# Side-chain swaps in a minibinder for an Enterococcus DUF465 protein

The target is a DUF465 domain-containing protein from Enterococcus.

Target sequence: MNKEIEQRIAELREKYKELPPEKKAEWEHHIKKRNFLNYKKIELIKSELLRLEARRAQLELCDREKELGLIEKKITCKKEKLLRYLGKQLNQ

Starting minibinder: SRSRSRRIARLASRAASLIRLLERVNRSSSSSSSSSVSPSEAEELEKAANEVSSELRSAISSVSSSEESRPLRRLVVLLHRAALRLEYDQII

A model of the two together, with the target as the first chain:
Amino acid sequence: MNKEIEQRIAELREKYKELPPEKKAEWEHHIKKRNFLNYKKIELIKSELLRLEARRAQLELCDREKELGLIEKKITCKKEKLLRYLGKQLNQ
Amino acid sequence: SRSRSRRIARLASRAASLIRLLERVNRSSSSSSSSSVSPSEAEELEKAANEVSSELRSAISSVSSSEESRPLRRLVVLLHRAALRLEYDQII
């Protein structure tokens, strides 16, 4: 599950990376305007993931295994949500 | 040992410098729609962050006290967060 989610995110990044530079700026502007509310939700999910991943690193380094399991579940849930919102943004 | 302490100090300095660089890059991306780094530059920075993080984690394992490892653990968390923000900015 978690590996599939990470692979899907990596695949999306690779497709975006292959766009010509001049087309990227135009594409980004179009994508943002097409569904701005959903775009803002994606930004919020990214921000939440950054906080959760930092917390996970702290727990790993301090050997807090019970708390680590809980945070990893939250991260997986948020990554699944990120994929759904990214799919909506890109397929509209 | 004196040799180990010198290696750890140099590693911490490299980590701090990389963190400052990533933070500059991330600030530029936030305040401007135009990317301050290319996709290949982002990959190189992320790879460098992963390599330094691996070295920091090894150094953390090599010291016996929480007091000695605490600054290294802080660097791991900061580096991870900065690198992950760069990664997420590569996804629309």
């Amino acid at each position: 599950m978690n590996k599939e989610i990470e692979q899907r995110i990596a695949e999306l990044r690779e497709k975006y990376k292959e766009l010509p530079p001049e087309k990227k700026a135009e594409w980004e502007h179009h994508i943002k305007k097409r569904n701005f509310l959903n775009y803002k939700k994606i930004e919020l999910i990214k921000s939440e993931l950054l906080r959760l991943e930092a917390r996970r690193a702290q727990l790993e380094l301090c050997d807090r295994e019970k708390e680590l399991g809980l945070i990893e579940k939250k991260i997986t849930c948020k990554k699944e949500k990120l994929l759904r919102y990214l799919g909506k943004q890109l397929n509209q | 040992s004196r040799s180990r302490s010198r290696r750890i100090a140099r590693l911490a300095s490299r980590a701090a410098s990389l963190i400052r660089l990533l933070e500059r890059v991330n600030r530029s991306s936030s305040s401007s729609s135009s990317s301050s780094v290319s996709p290949s530059e982002a990959e190189e920075l992320e790879k460098a962050a992963n390599e330094v993080s691996s070295e920091l984690r090894s150094a953390i394992s090599s010291v016996s006290s929480s007091e000695e490892s605490r600054p290294l653990r802080r660097l791991v968390v900061l580096l991870h967060r900065a690198a992950l923000r760069l990664e997420y900015d590569q996804i629309i």

Every structure and outcome here is a computer prediction, not a laboratory measurement.

## The third helix and the loops

How does affinity change if the binder takes the swaps R81->K/L84->K?

Result: Predicted affinity is comparable, so the starting design remains the incumbent, the best so far. In the binder's third helix, L84 rests against target L50 and E53, while R81 grazes target L50 and A54. Neither lysine finds a lasting partner, but the binder docks differently, so this says little about the original site.

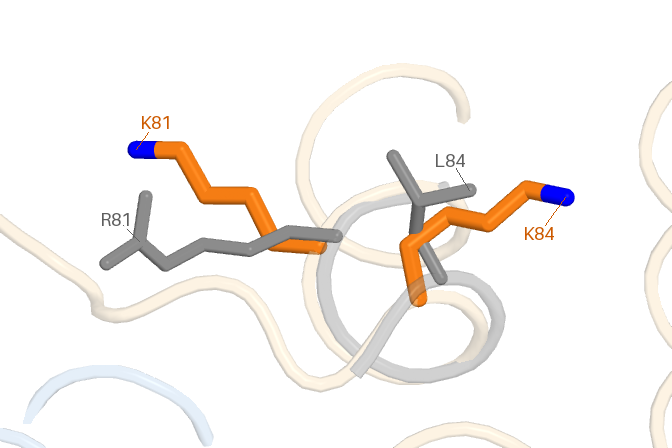
R81->K/L84->K, with the old binder laid onto the new pose, old side chains gray and new ones orange; target residues, blue elsewhere, are too distant to draw. Dashes in these pictures mark polar contacts in a single prediction; the description keeps to bonds found in a majority of the models.

Is R85->L/I92->H bad news for binding?

Result: Yes, predicted binding is far weaker. In the incumbent, R85 lies against target L50, and the terminal I92 nestles against target L86, Q89 and L90. The variant cannot be placed reliably, so its contacts cannot tell us which swap is responsible.

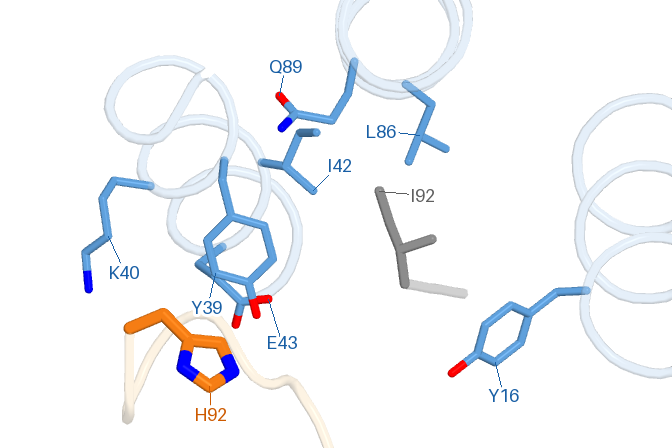
I92->H, laid onto the incumbent's pose, with target residues including Y16, L86 and Q89.

Should the S34->Y/L78->K design keep, gain or lose binding?

Result: It is predicted to gain binding and becomes the incumbent, carrying both swaps forward. Binder S34, in a loop, has no stable partner, whereas the larger tyrosine reaches target A25. Position 78 stays off the interface, and binder I91 loses touch with target L86. The added loop contact may help, but neither swap is tested alone.

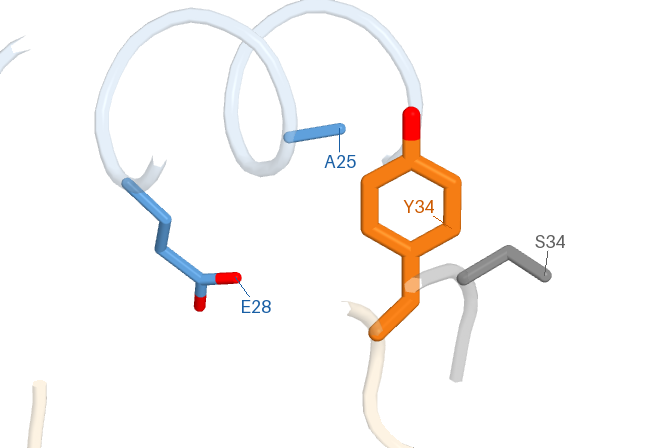
S34->Y with target A25 and E28.

## Around target K46, L49 and L50

Imagine the incumbent with P39->D/R85->G. How does its affinity compare?

Result: Predicted affinity is far lower. In the second helix, D39 keeps proline's contact with target K17 and adds a salt bridge to target K24. Glycine, however, only brushes target L50, which R85 covered. The lost packing, along with glycine's tendency to loosen helices, may outweigh the new charge pair.

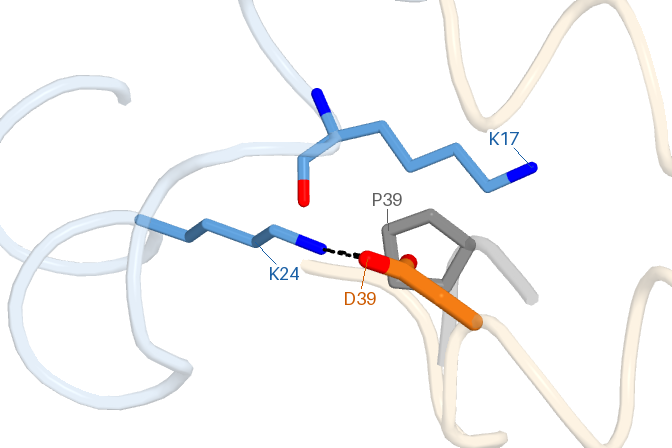
P39->D with target K17 and K24.

Does Y88->L/D89->N hurt binding?

Result: Yes, modelled binding is weaker. Binder Y88, late in the third helix, spreads across target K46, L49 and L50 and makes a backbone hydrogen bond to K46. Leucine keeps that bond but misses L49, suggesting it is too small for the patch. Position 89 has no regular target partner before or after.

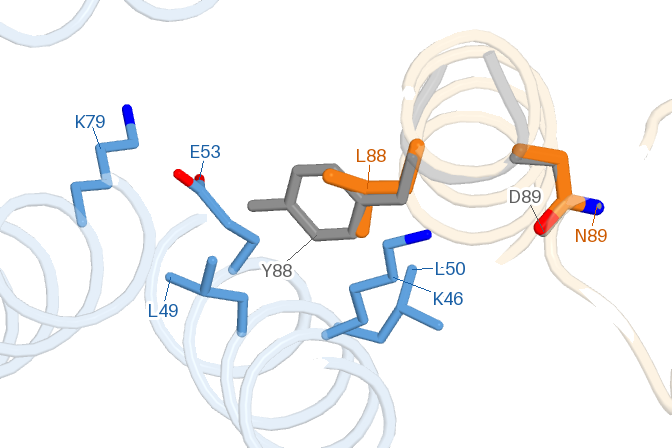
Y88->L/D89->N with target K46, L49, L50, E53 and K79.

Is Y88->F/I91->G expected to keep, gain or lose binding?

Result: It is expected to lose a great deal. Phenylalanine covers the same target residues as tyrosine, though the backbone hydrogen bond disappears. In the binder's tail, glycine gives up I91's packing against target I9 and R13, and the salt bridge from binder E46 to target R13 also goes. A looser tail could explain why keeping a ring at 88 is not enough.

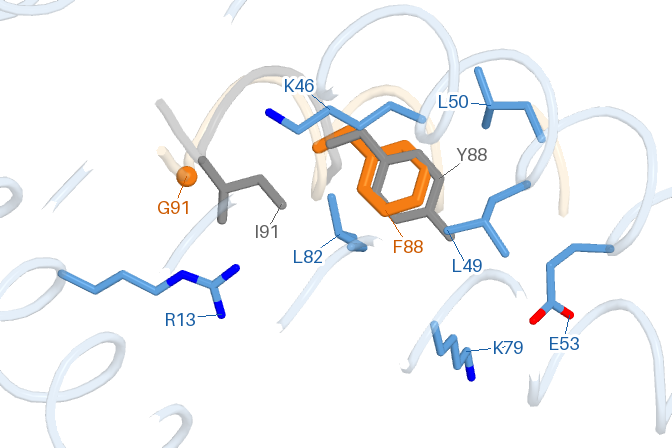
Y88->F/I91->G with target residues including R13, K46, L49 and L50.

What happens to affinity with L84->I/Y88->A?

Result: Computed affinity is far lower. The incumbent's L84 and Y88 both lean on target L50, and the variant has no trustworthy docking arrangement to compare. Isoleucine preserves size and hydrophobicity, while alanine removes a whole ring, making position 88 the likelier cause.

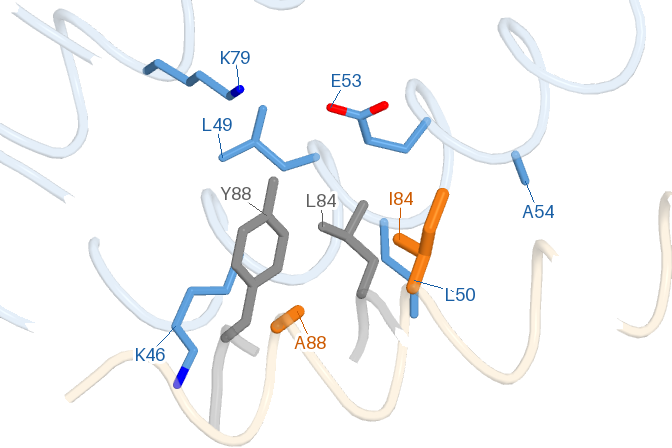
L84->I/Y88->A with target residues including K46, L49, L50 and E53.

## Along the second and third helices

Is R57->K/R85->M a setback for binding?

Result: Yes, predicted binding weakens. Binder R57, in the second helix, forms a salt bridge with target E60, which the shorter lysine hardly reaches despite having the same charge. Methionine preserves R85's contact with target L50. In the tail, I92 gains target W27 while I91 loses target I9, so the broken bridge is only one possible cause.

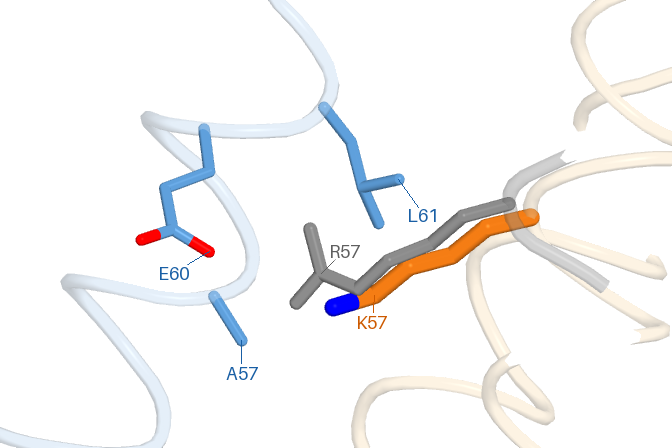
R57->K with target A57, E60 and L61.

Will E46->N/L84->H keep, gain or lose binding?

Result: It is predicted to lose binding. Neutral asparagine drops binder E46's salt bridge to target R13, and histidine keeps L84's contact with target E53 but not L50. The bridge from binder E43 to target K17 also disappears. New contacts, including a hydrogen bond from binder Y88 to target E53, apparently do not compensate.

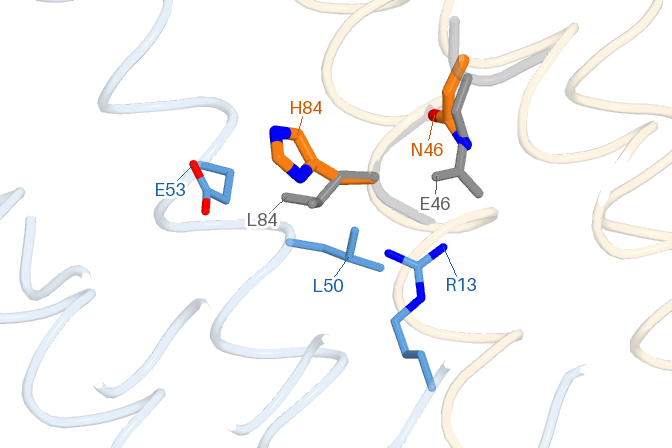
E46->N/L84->H with target R13, L50 and E53.

How does a design with R73->K/R81->E compare with the incumbent?

Result: Its modelled affinity is lower. In the third helix, K73 still lies against target L61 and adds a hydrogen bond to its backbone. E81 only skims target L50, and the arginine it replaces was also marginal. These contacts do not explain the decline.

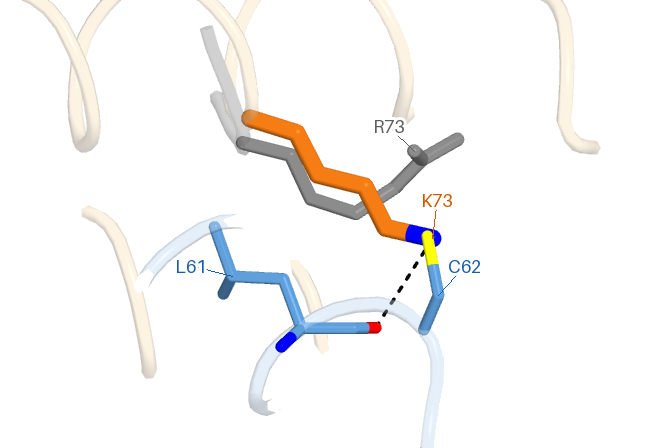
R73->K with target L61 and C62.

Is P39->D/Q90->Y bad news for binding?

Result: Yes, binding is predicted to weaken. Binder position 39 still touches target K17, this time without a bridge to K24, and position 90, at the end of the third helix, still touches target R13. With so little changed, the contacts offer no clear reason.

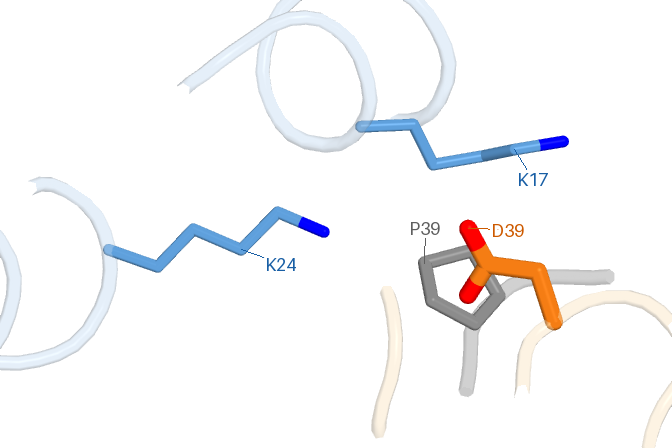
P39->D with target K17 and K24.

Should we expect R73->Y/L84->E to keep, gain or lose binding?

Result: A large loss is predicted. The incumbent's R73 meets target L61, and its L84 meets target L50 and E53, but the variant yields no dependable pose. Glutamate beside target E53 might be repelled, although the bulky tyrosine could also be to blame.

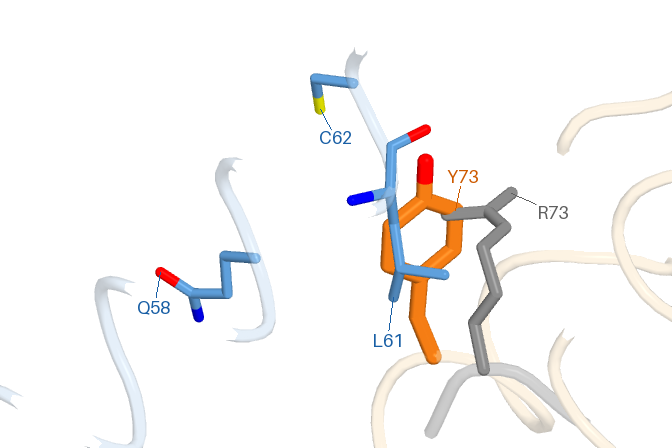
R73->Y with target Q58, L61 and C62.

Suppose the only changes are V77->L/L84->I. Where does affinity land?

Result: Predicted affinity is roughly unchanged, and the incumbent stays. Binder V77, midway along the third helix, sits against target A54, A57 and Q58; the longer leucine trades A54 for L61. I84 retains target L50 and E53. Both sites seem to accept a similar hydrophobic residue, which strengthens the suspicion that Y88->A drove the earlier loss.

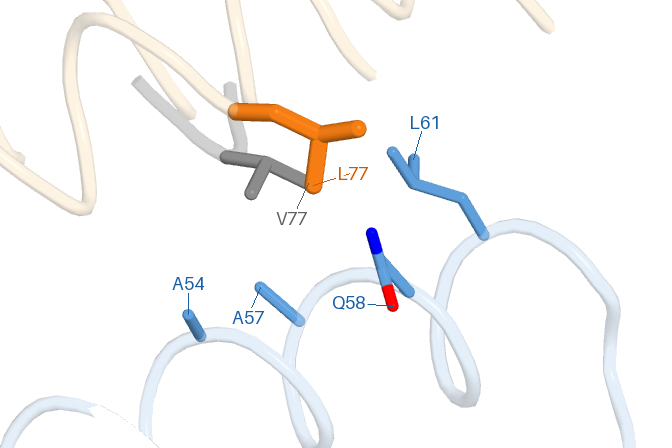
V77->L with target A54, A57, Q58 and L61.

## The binder's C-terminal end and other helix contacts

Does E87->Q/Y88->M harm binding?

Result: Yes, predicted binding falls sharply. Glutamine removes the like-charge pairing of binder E87 with target E6, which ought to be welcome. Methionine keeps Y88's backbone hydrogen bond and its contacts with target K46 and L49, but loses L50. Like leucine, it seems unable to cover what the ring covers.

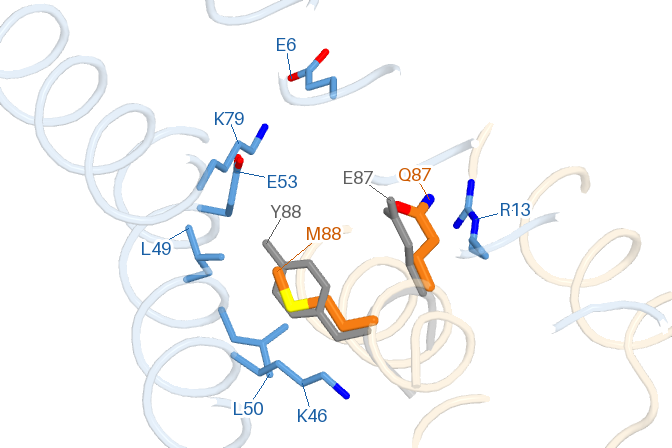
E87->Q/Y88->M with target residues including E6, R13, K46, L49 and L50.

Is V76->F/Y88->N likely to keep, gain or lose binding?

Result: It is predicted to lose heavily. Phenylalanine adds target A57 to V76's contact with L61. Asparagine hydrogen-bonds to target R13 and keeps the backbone bond to target K46, but abandons tyrosine's packing. The binder shifts, and its salt bridges to target R13 and K17 break. A small polar residue appears ill suited to this leucine-rich patch.

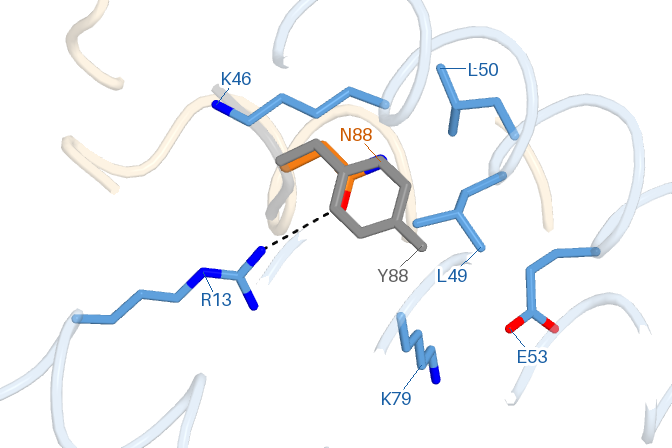
Y88->N with target residues including R13, K46, L49 and L50.

How does affinity respond to E87->K/I91->T?

Result: Computed affinity is far lower. Lysine ends the like-charge pairing with target E6 but only grazes target R13, itself positive. Threonine exchanges I91's packing against target I9 and R13 for a hydrogen bond to target K46. Together with the glycine design, this suggests that position 91 needs hydrophobic bulk, though neither design isolates it.

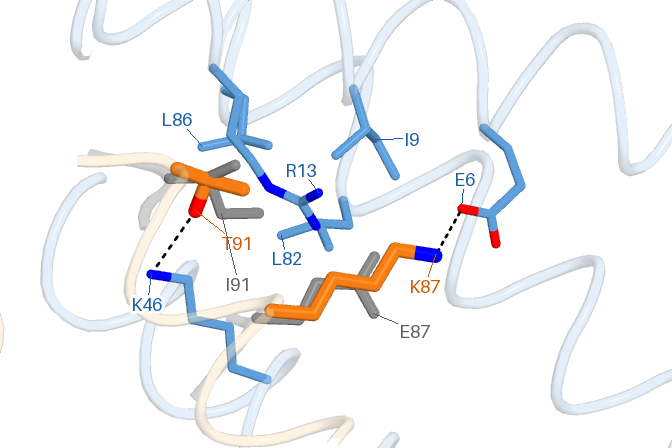
E87->K/I91->T with target residues including E6, I9, R13 and K46.

Is E43->D/I92->M bad news for binding?

Result: No, predicted binding improves, and both swaps enter the new incumbent. In the second helix, the shorter aspartate keeps the salt bridge to target K17 without crowding negatively charged target E14. I92 touched target I31, L86 and Q89; flexible methionine instead settles among target Y16, W27, E28 and I31, with backbone hydrogen bonds to W27 and Q89. Less repulsion, a better-seated tail or both could account for the gain.

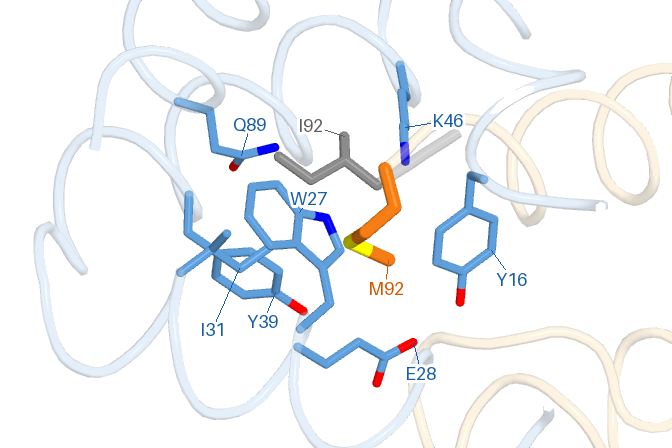
I92->M with target residues including Y16, W27, E28, I31 and Q89.

Does adding P39->D/R81->V keep, gain or lose binding?

Result: It is predicted to gain binding, and both swaps are kept. D39 trades proline's contact with target K17 for a salt bridge to target K24. Valine replaces R81's hydrogen bond to the backbone of target L50 with nonpolar packing against target A54. P39->D also appears in two weaker designs, so its value may depend on context, or the valine may supply the benefit.

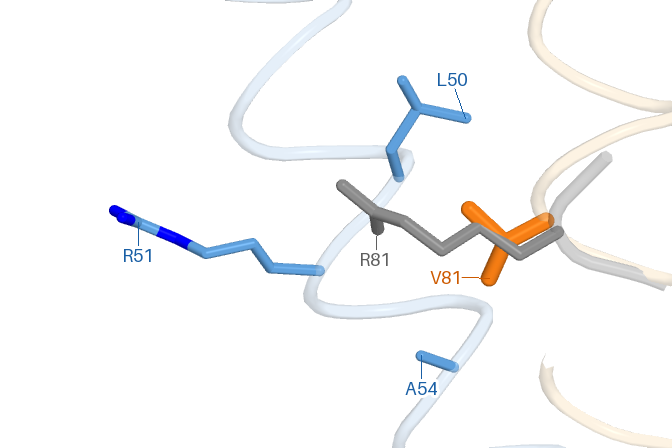
R81->V with target L50, R51 and A54.

## The whole interface

This last design is the best overall, with a confidently modelled interface and predicted binding far stronger than at the start. It carries S34->Y/P39->D/E43->D/L78->K/R81->V/I92->M.

Final sequence: SRSRSRRIARLASRAASLIRLLERVNRSSSSSSYSSVSDSEADELEKAANEVSSELRSAISSVSSSEESRPLRRLVVKLHVAALRLEYDQIM

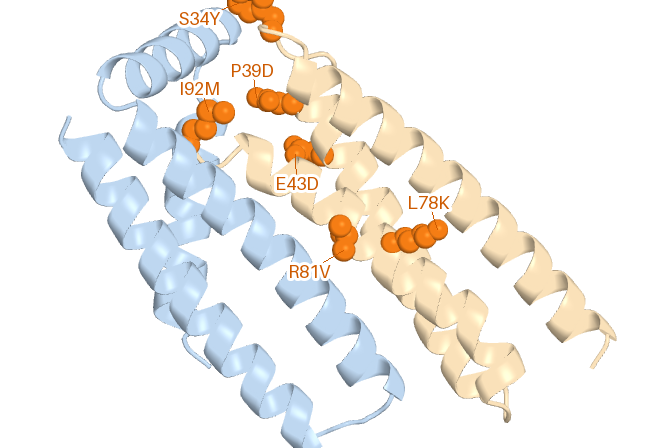
The final complex, with the target pale blue, the binder pale orange and side chains that differ from the start as orange spheres.

Because the swaps come in pairs, the preferences of single positions are inferences. Most consistently, the predictions favor tyrosine at binder position 88, spanning target K46, L49 and L50. Every design that replaces it fares worse. In the tail, they favor hydrophobic side chains: isoleucine at 91 against target I9, R13 and L86, and methionine at 92 against target Y16, E28 and I31.

Along the third helix, the predictions favor aliphatic residues at 76, 77, 81 and 84, facing the target from E53 to L61, with room for conservative changes at 77 and 84. The best design also retains binder R73 against target L61 and C62, H80 against target E53, and R85 against target L50.

On the second helix, they favor complementary charges. Binder D39, D43 and E46 pair with target K24, K17 and R13 respectively, and binder R57 pairs with target E60.

The predictions argue against shrinking binder positions 88 or 91, putting glycine at 85, or giving up the salt bridges at 46 and 57. Designs that gain a polar contact while surrendering packing at 85, 88 or 91 are repeatedly predicted to bind more weakly.